Engineer: The target is a peptidase inhibitor from Streptomyces: MSVFSGVRTKAGVVSGAVLLAGLGIGATSGTAAAASGDCPKGWFCVWAGENYTGRMQKVQYDNADLSSHTVFANGFRSAFNNGNSCDVQVYGGKNYTKSLGTLKRGQKGSSDEVTIKVLSNKWVNCR

The starting design is a 69-residue minibinder: SEELAARVFFLLLELNKQPPEEAAELLAEFAKEKGVDPAGASFTFEYDGVRITYRFLPGKVIPEVERLA

Predicted complex (target, then binder):
């Protein structure tokens, strides 16, 4: 599916563009791992883009209402529980309603087309 | 719905207790039963040095496993 793989994104290839716009490909040092490494230890992080790219938001504590956390509330495509000792339970509604599931400590996940909205989160299964 | 799609993401995390091939079969059956349009979507999970990508195709889900280190 990589049509003009040039940046992948394009996300936008212009007709006839060469190259410089295409530098994105040539410079694929590409360890998306660097982006997930932006998530500090002890935090639960989400990204608007897939593979830990785009705007990132993070939380350190339970939140009954994430509606002001725009990446959580408007939707993310990747997430990382870099917590110290707990799994994170996430919910589609405020006040821990509409349970969606649990991301275990140390787990990362990414979706290329599905956007996930979370309005509350809680640390669970702590050790 | 977007909530259903989010549940699929987290369902895969729970199915990781199964071998990837079994998880893919269960997920394909779930998507078929719910009438979810699966084509083109993929989900990638990393844990303990292993990356698993589940790619949806018409009528099936293909797992790909990669050791990272």
């Amino acid at each position: 599916m990589s049509v003009f793989s040039g940046v992948r994104t394009k996300a936008g290839v212009v007709s006839g563009a060469v190259l410089l716009a295409g530098l994105g490909i040539g410079a694929t040092s590409g360890t998306a791992a660097a982006a997930s490494g932006d998530c500090p230890k002890g935090w639960f992080c989400v990204w608007a883009g897939e593979n830990y790219t785009g705007r990132m938001q993070k939380v350190q504590y339970d939140n009954a209402d994430l509606s002001s956390h725009t990446v959580f509330a408007n939707g993310f495509r990747s997430a990382f529980n870099n917590g110290n000792s707990c799994d994170v339970q996430v919910y589609g509604g405020k006040n821990y309603t509409k349970s969606l599931g649990t991301l275990k400590r140390g787990q990362k996940g990414s979706s290329d087309e599905v956007t996930i909205k979370v309005l509350s989160n809680k640390w669970v299964n702590c050790r | 719905s977007e909530e259903l799609a989010a549940r699929v993401f987290f369902l895969l995390l729970e199915l990781n207790k199964q071998p990837p091939e079994e998880a893919a079969e269960l997920l394909a059956e779930f998507a078929k039963e719910k009438g979810v349009d699966p084509a083109g979507a993929s989900f990638t999970f990393e844990y303990d040095g292993v990356r698993i990508t589940y790619r949806f195709l018409p009528g099936k889900v293909i797992p790909e496993v990669e050791r990272l280190a």

How does it sit?

Analyst: Every structure and outcome here is a computed prediction, not an assay result. The binder's first strand pairs with the target's K108 to D112 stretch through backbone hydrogen bonds from S42, T44 and E46. Its first helix lays A5, A6, F9, F10 and L13 over a largely hydrophobic target surface that includes L100, L103, V114 and I116. Each trial is compared with the template, the best design so far.

Engineer: Binder E2 forms a salt bridge with target K117, and T44 pairs with target S110. What do E2D and T44W do together?

Analyst: Predicted affinity falls. No reliable pose emerges, and neither substitution can be singled out.

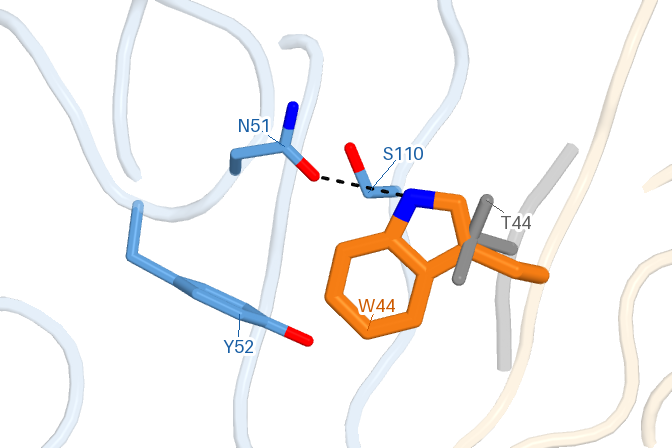
T44W near target N51, Y52 and S110, with the old side chain gray, the new one orange and target residues blue. Dashes in these pictures mark polar contacts in a single prediction; only those that persist from model to model count as bonds in the text.

Engineer: What about F9E with F43R? F9 rests on target G109, S110 and I116, and F43 on S111 and V114.

Analyst: The pair lowers predicted affinity and leaves the binder's placement uncertain. Burying charges where aromatic rings sat is probably costly.

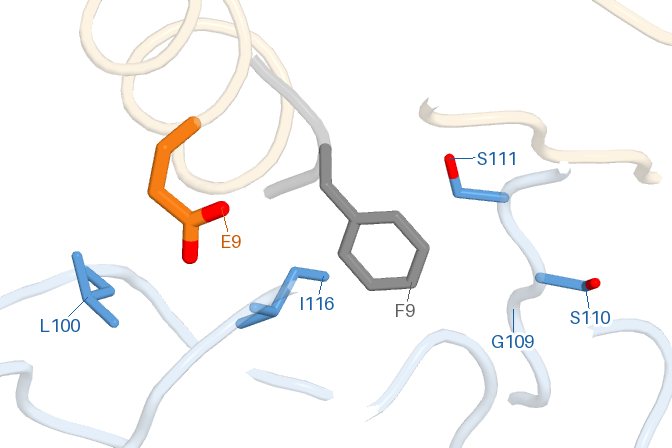
F9E laid onto the template's pose, near target G109, S110 and I116.

Engineer: And F43H alone, keeping a ring beside target S111 and V114?

Analyst: Predicted affinity falls, again without a dependable pose. Histidine is smaller and more polar, which may suit the target's valine poorly.

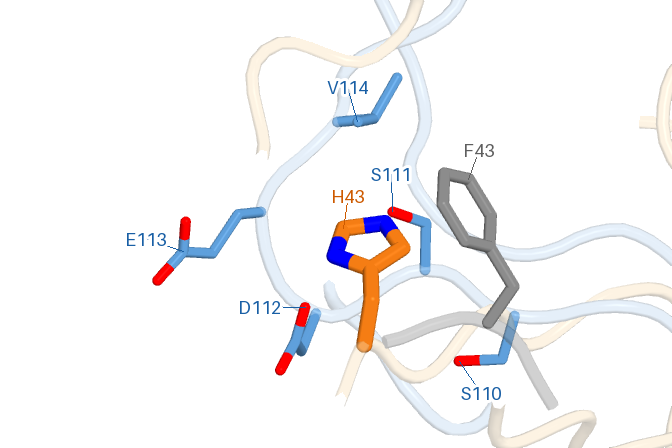
F43H laid onto the template's pose, near target S111 and V114.

Engineer: A69Q changes the binder's last residue, which has no stable target contact. What happens?

Analyst: Predicted affinity rises, and A69Q joins the template. The glutamine makes no lasting contact either, so the interface doesn't explain the gain.

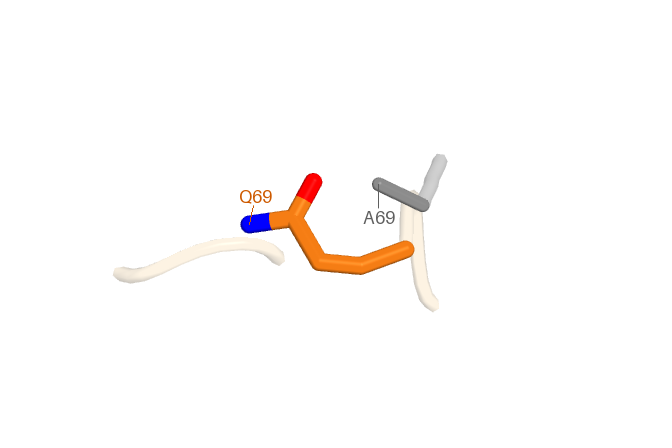
A69Q, with no target residue close enough to draw.

Engineer: How about A5L with E46W? A5 touches target V114, while E46 lies against target K108, sharing a backbone hydrogen bond and a salt bridge.

Analyst: Predicted affinity falls, and the pose is unresolved. Tryptophan cannot form that salt bridge and leucine may crowd target V114, but their effects aren't separated.

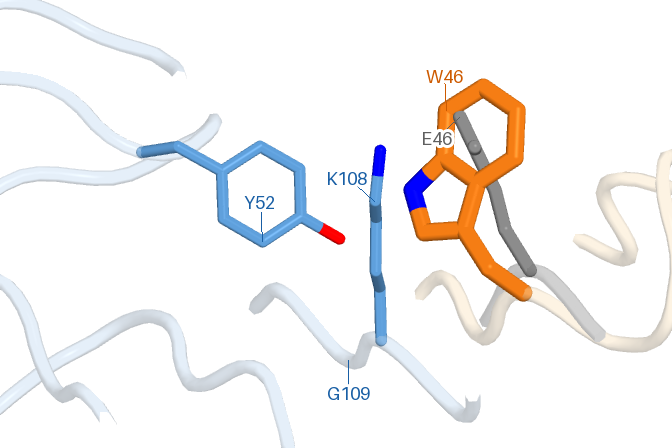
E46W laid onto the template's pose, near target Y52, K108 and G109.

Engineer: What does E2D do by itself, at the salt bridge to target K117?

Analyst: Predicted affinity holds about level, and the template keeps E2. The shorter aspartate only grazes target T115 and K117. That suggests the bridge matters little, and points to T44W in the earlier pairing.

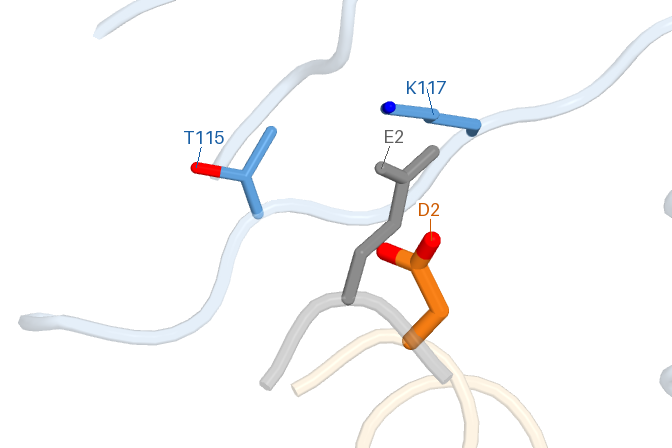
E2D near target T115 and K117, with the old binder laid onto the new pose.

Engineer: And F43D, replacing the ring against target S111 and V114?

Analyst: Predicted affinity falls sharply, with no trustworthy pose. Aspartate likely loses the ring's packing and puts a charge in a sheltered spot.

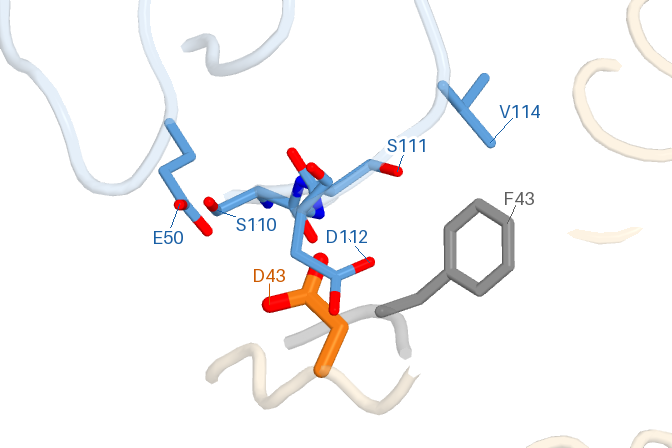
F43D laid onto the template's pose, near target S111, D112 and V114.

Engineer: Binder A41 just brushes target D112 and E113. What comes of A41Y?

Analyst: There is little change in predicted affinity, so A41 stays. Tyrosine settles against target E113 and V114, and binder L13 gains contact with target Q107. Added contact need not improve a design.

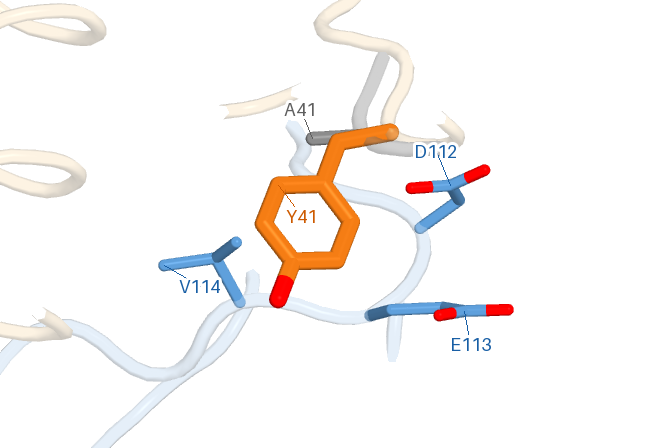
A41Y near target D112, E113 and V114, with the old binder laid onto the new pose.

Engineer: In the template, F10 sits on target L100 and I116. How does F10L fare?

Analyst: It lowers predicted affinity, and the docking becomes uncertain. Leucine is still hydrophobic, but may be too small to cover this patch.

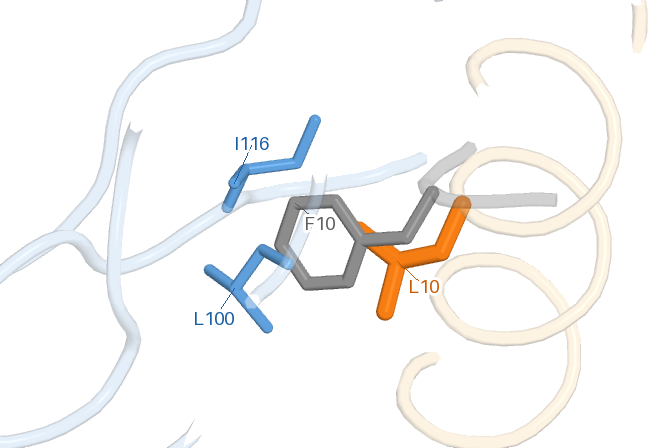
F10L laid onto the template's pose, near target L100 and I116.

Engineer: And F45I, where the ring lies over target G109?

Analyst: Predicted affinity rises greatly, and F45I is carried forward. Isoleucine only skims target Q107 and K108, but binder F10 now reaches target L103, and binder L13 gains packing and a backbone hydrogen bond with target Q107. The smaller side chain may let the helix settle closer.

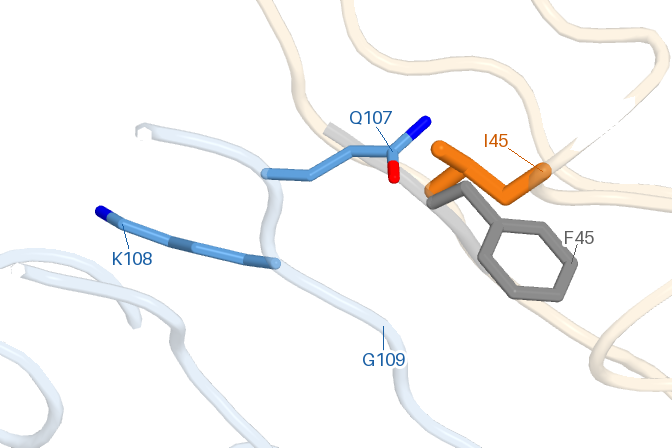
F45I beside target Q107, K108 and G109.

Engineer: Binder Y47 leans on target G106 and Q107. What does Y47F do?

Analyst: Predicted affinity falls. The ring keeps both contacts, though binder F10 loses target L103. Only the hydroxyl is removed, so a polar group may be useful here.

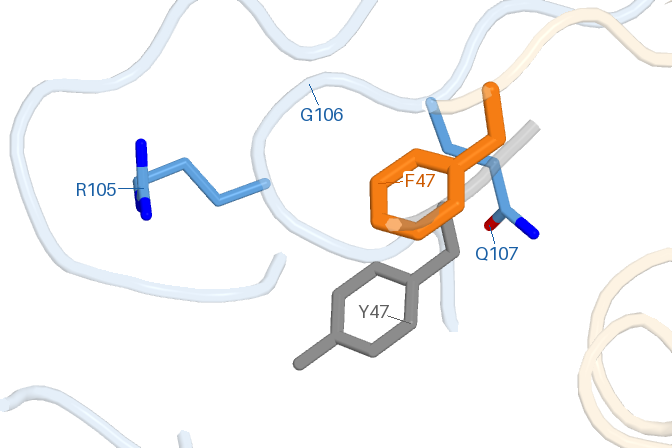
Y47F beside target R105, G106 and Q107.

Engineer: What about F43L, a nonpolar substitution facing target S111 and V114?

Analyst: There is a large fall in predicted affinity. Leucine keeps target S111 but loses V114. Binder A6 gains target L100, while binder F10 leaves target L103 and binder N16 loses a hydrogen bond to target Q107. The site seems to need phenylalanine's size and shape as well as its hydrophobicity.

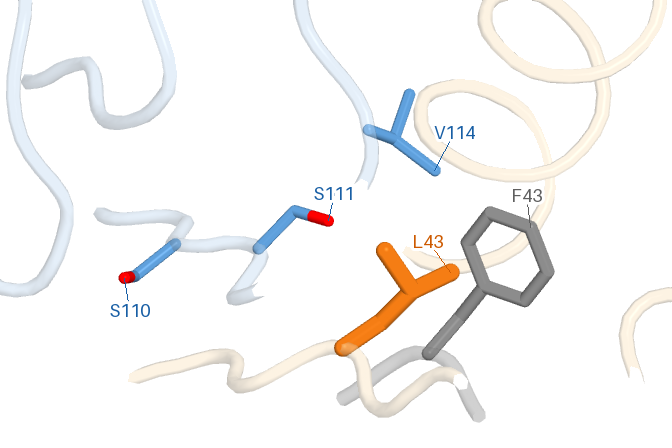
F43L beside target S110, S111 and V114.

Engineer: Binder T44 bonds to target S110 through its backbone. How does T44K turn out?

Analyst: Predicted affinity falls. That bond survives, but the pose shifts and binder F10 slips off target L103. Threonine's branched side chain favors strands, and may steady this one better than lysine or tryptophan.

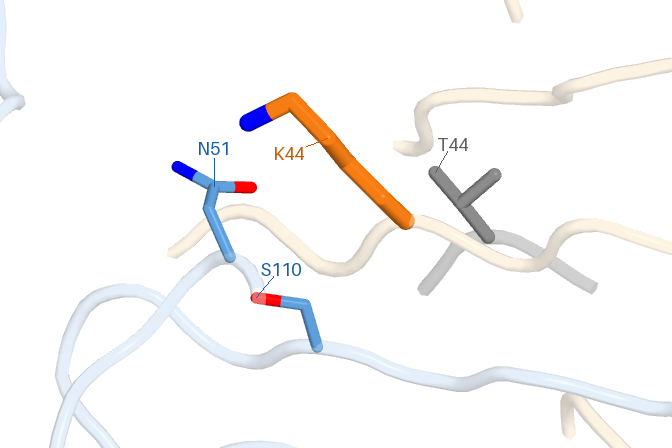
T44K beside target N51 and S110.

Engineer: And Y47L, replacing the tyrosine on target G106 and Q107?

Analyst: Predicted affinity falls steeply. Leucine touches both residues and binder I45 gains target Q107, but the binder moves: F10 loses target L103, and L13 its hydrogen bond to target Q107. Losing both ring and hydroxyl may unsettle this end of the interface.

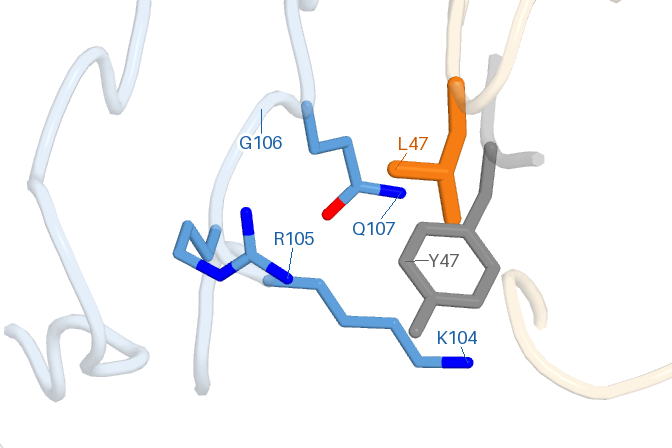
Y47L beside target K104, R105, G106 and Q107.

Engineer: Binder E3 lightly touches target K98 and L100. What does E3P do?

Analyst: Predicted affinity is essentially unchanged, so E3 remains. Proline makes no persistent contact, and is probably tolerated because a helix's first turn doesn't need the backbone hydrogen it lacks.

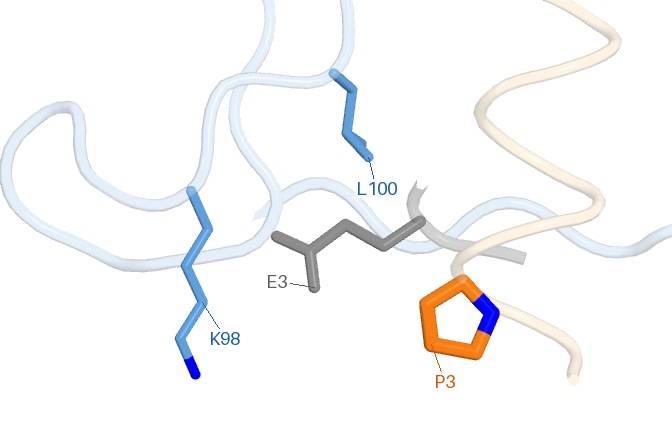
E3P near target K98 and L100.

Engineer: What about P38L with Y47Q? P38 sits in a loop without stable target contact, and Y47 meets target G106 and Q107.

Analyst: Together they raise predicted affinity, and both enter the template. L38 grazes target V114, while Q47 lies against target Q107 and hydrogen-bonds to it. Binder A6 gains target L100, F10 trades target L103 for T102, and N16 moves its hydrogen bond from target Q107 to K104. This fits a polar preference at position 47, but neither substitution is isolated.

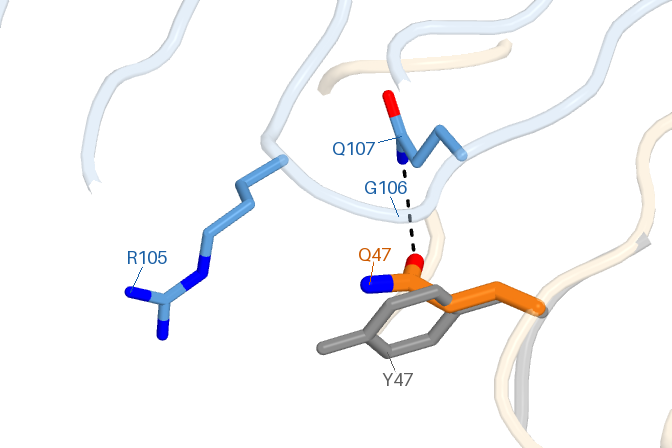
Y47Q near target R105, G106 and Q107, with the old binder laid onto the new pose.

Engineer: Binder F9 covers target G109, S110 and I116. How does F9I compare?

Analyst: Predicted affinity falls. Isoleucine contacts target V114 and I116, and binder N16 loses its bond to target K104. A flat ring probably fits better over the target's glycine.

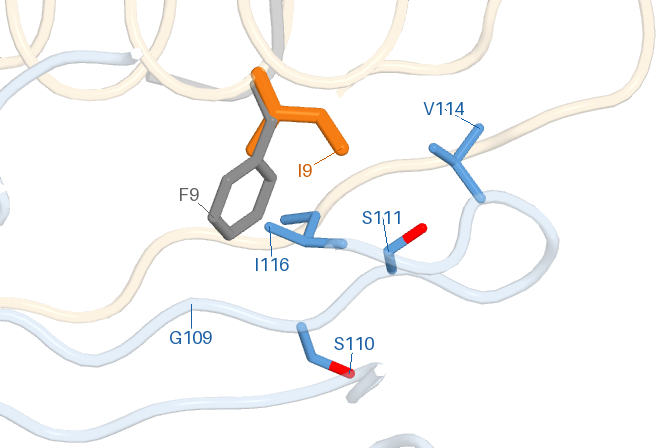
F9I beside target G109, S110, V114 and I116.

Engineer: And R7D with E46L? R7 rests on target L100, and E46 has its salt bridge to target K108.

Analyst: Predicted affinity falls a long way. D7 has no lasting contact. L46 keeps the backbone bond and touches target Y52 and K108, but the bridge is gone. Binder F10 swaps target T102 for L103, and binder N16 releases target K104. Either substitution could be responsible.

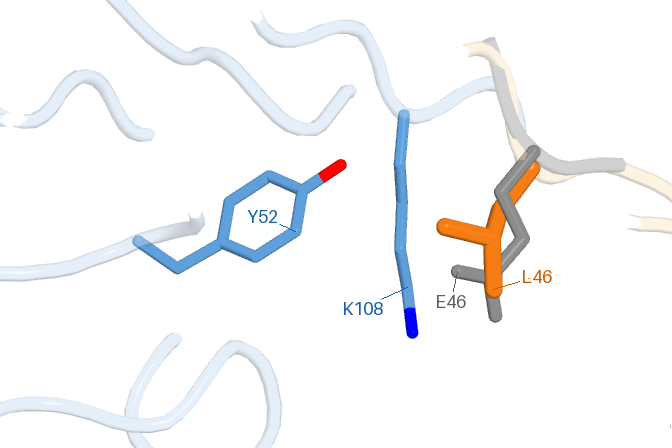
E46L beside target Y52 and K108.

Engineer: Binder N16, in a loop, hydrogen-bonds to target K104. What follows from N16F?

Analyst: Predicted affinity rises, making this the template. The hydrogen bond disappears, phenylalanine just brushes target Q107, the pose shifts, and binder F10 loses target T102. These contacts don't account for the gain.

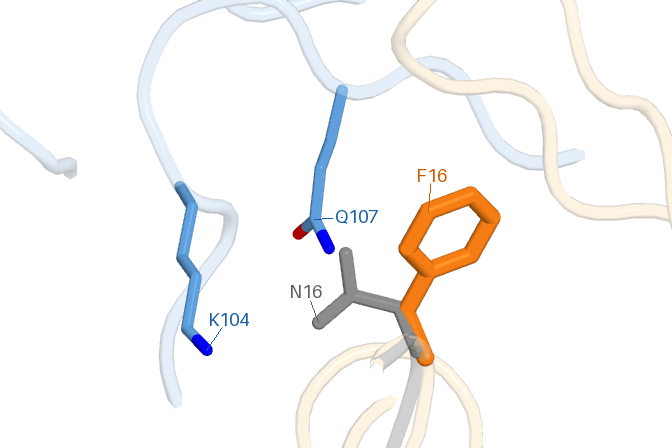
N16F near target K104 and Q107.

Engineer: Which design is best overall?

Analyst: The one carrying N16F, P38L, F45I, Y47Q and A69Q. Its predicted affinity is far above the start's, and its interface is modelled confidently: SEELAARVFFLLLELFKQPPEEAAELLAEFAKEKGVDLAGASFTIEQDGVRITYRFLPGKVIPEVERLQ

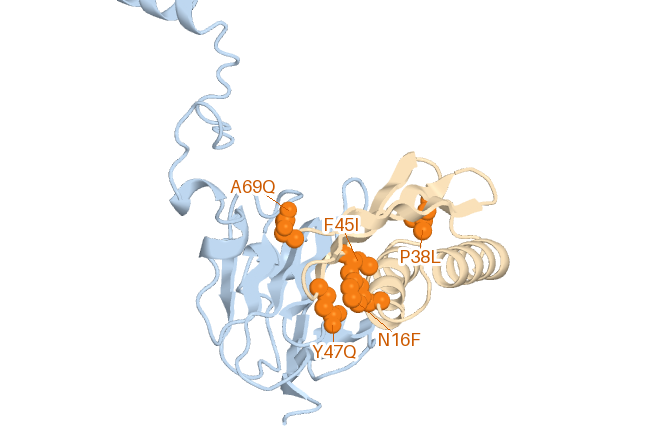
The final complex, target pale blue and binder pale orange, with side chains that differ from the start as orange spheres.

Engineer: What does this target want from a binder?

Analyst: The predictions favor a strand paired with target K108 to D112, beside a helix covering target L100, L103, V114 and I116. On the binder, they favor phenylalanine at 9, 10 and especially 43, threonine at 44, and isoleucine over phenylalanine at 45. A side chain able to hydrogen-bond seems preferred at 47, facing target Q107. Glutamate at 46 looks worth keeping opposite target K108, though it only changes in paired substitutions. Binder F16 and Q69 are favored without a clear structural reason.

The predictions argue against smaller or charged replacements for the three central phenylalanines, long or bulky residues at 44, and purely hydrophobic ones at 47.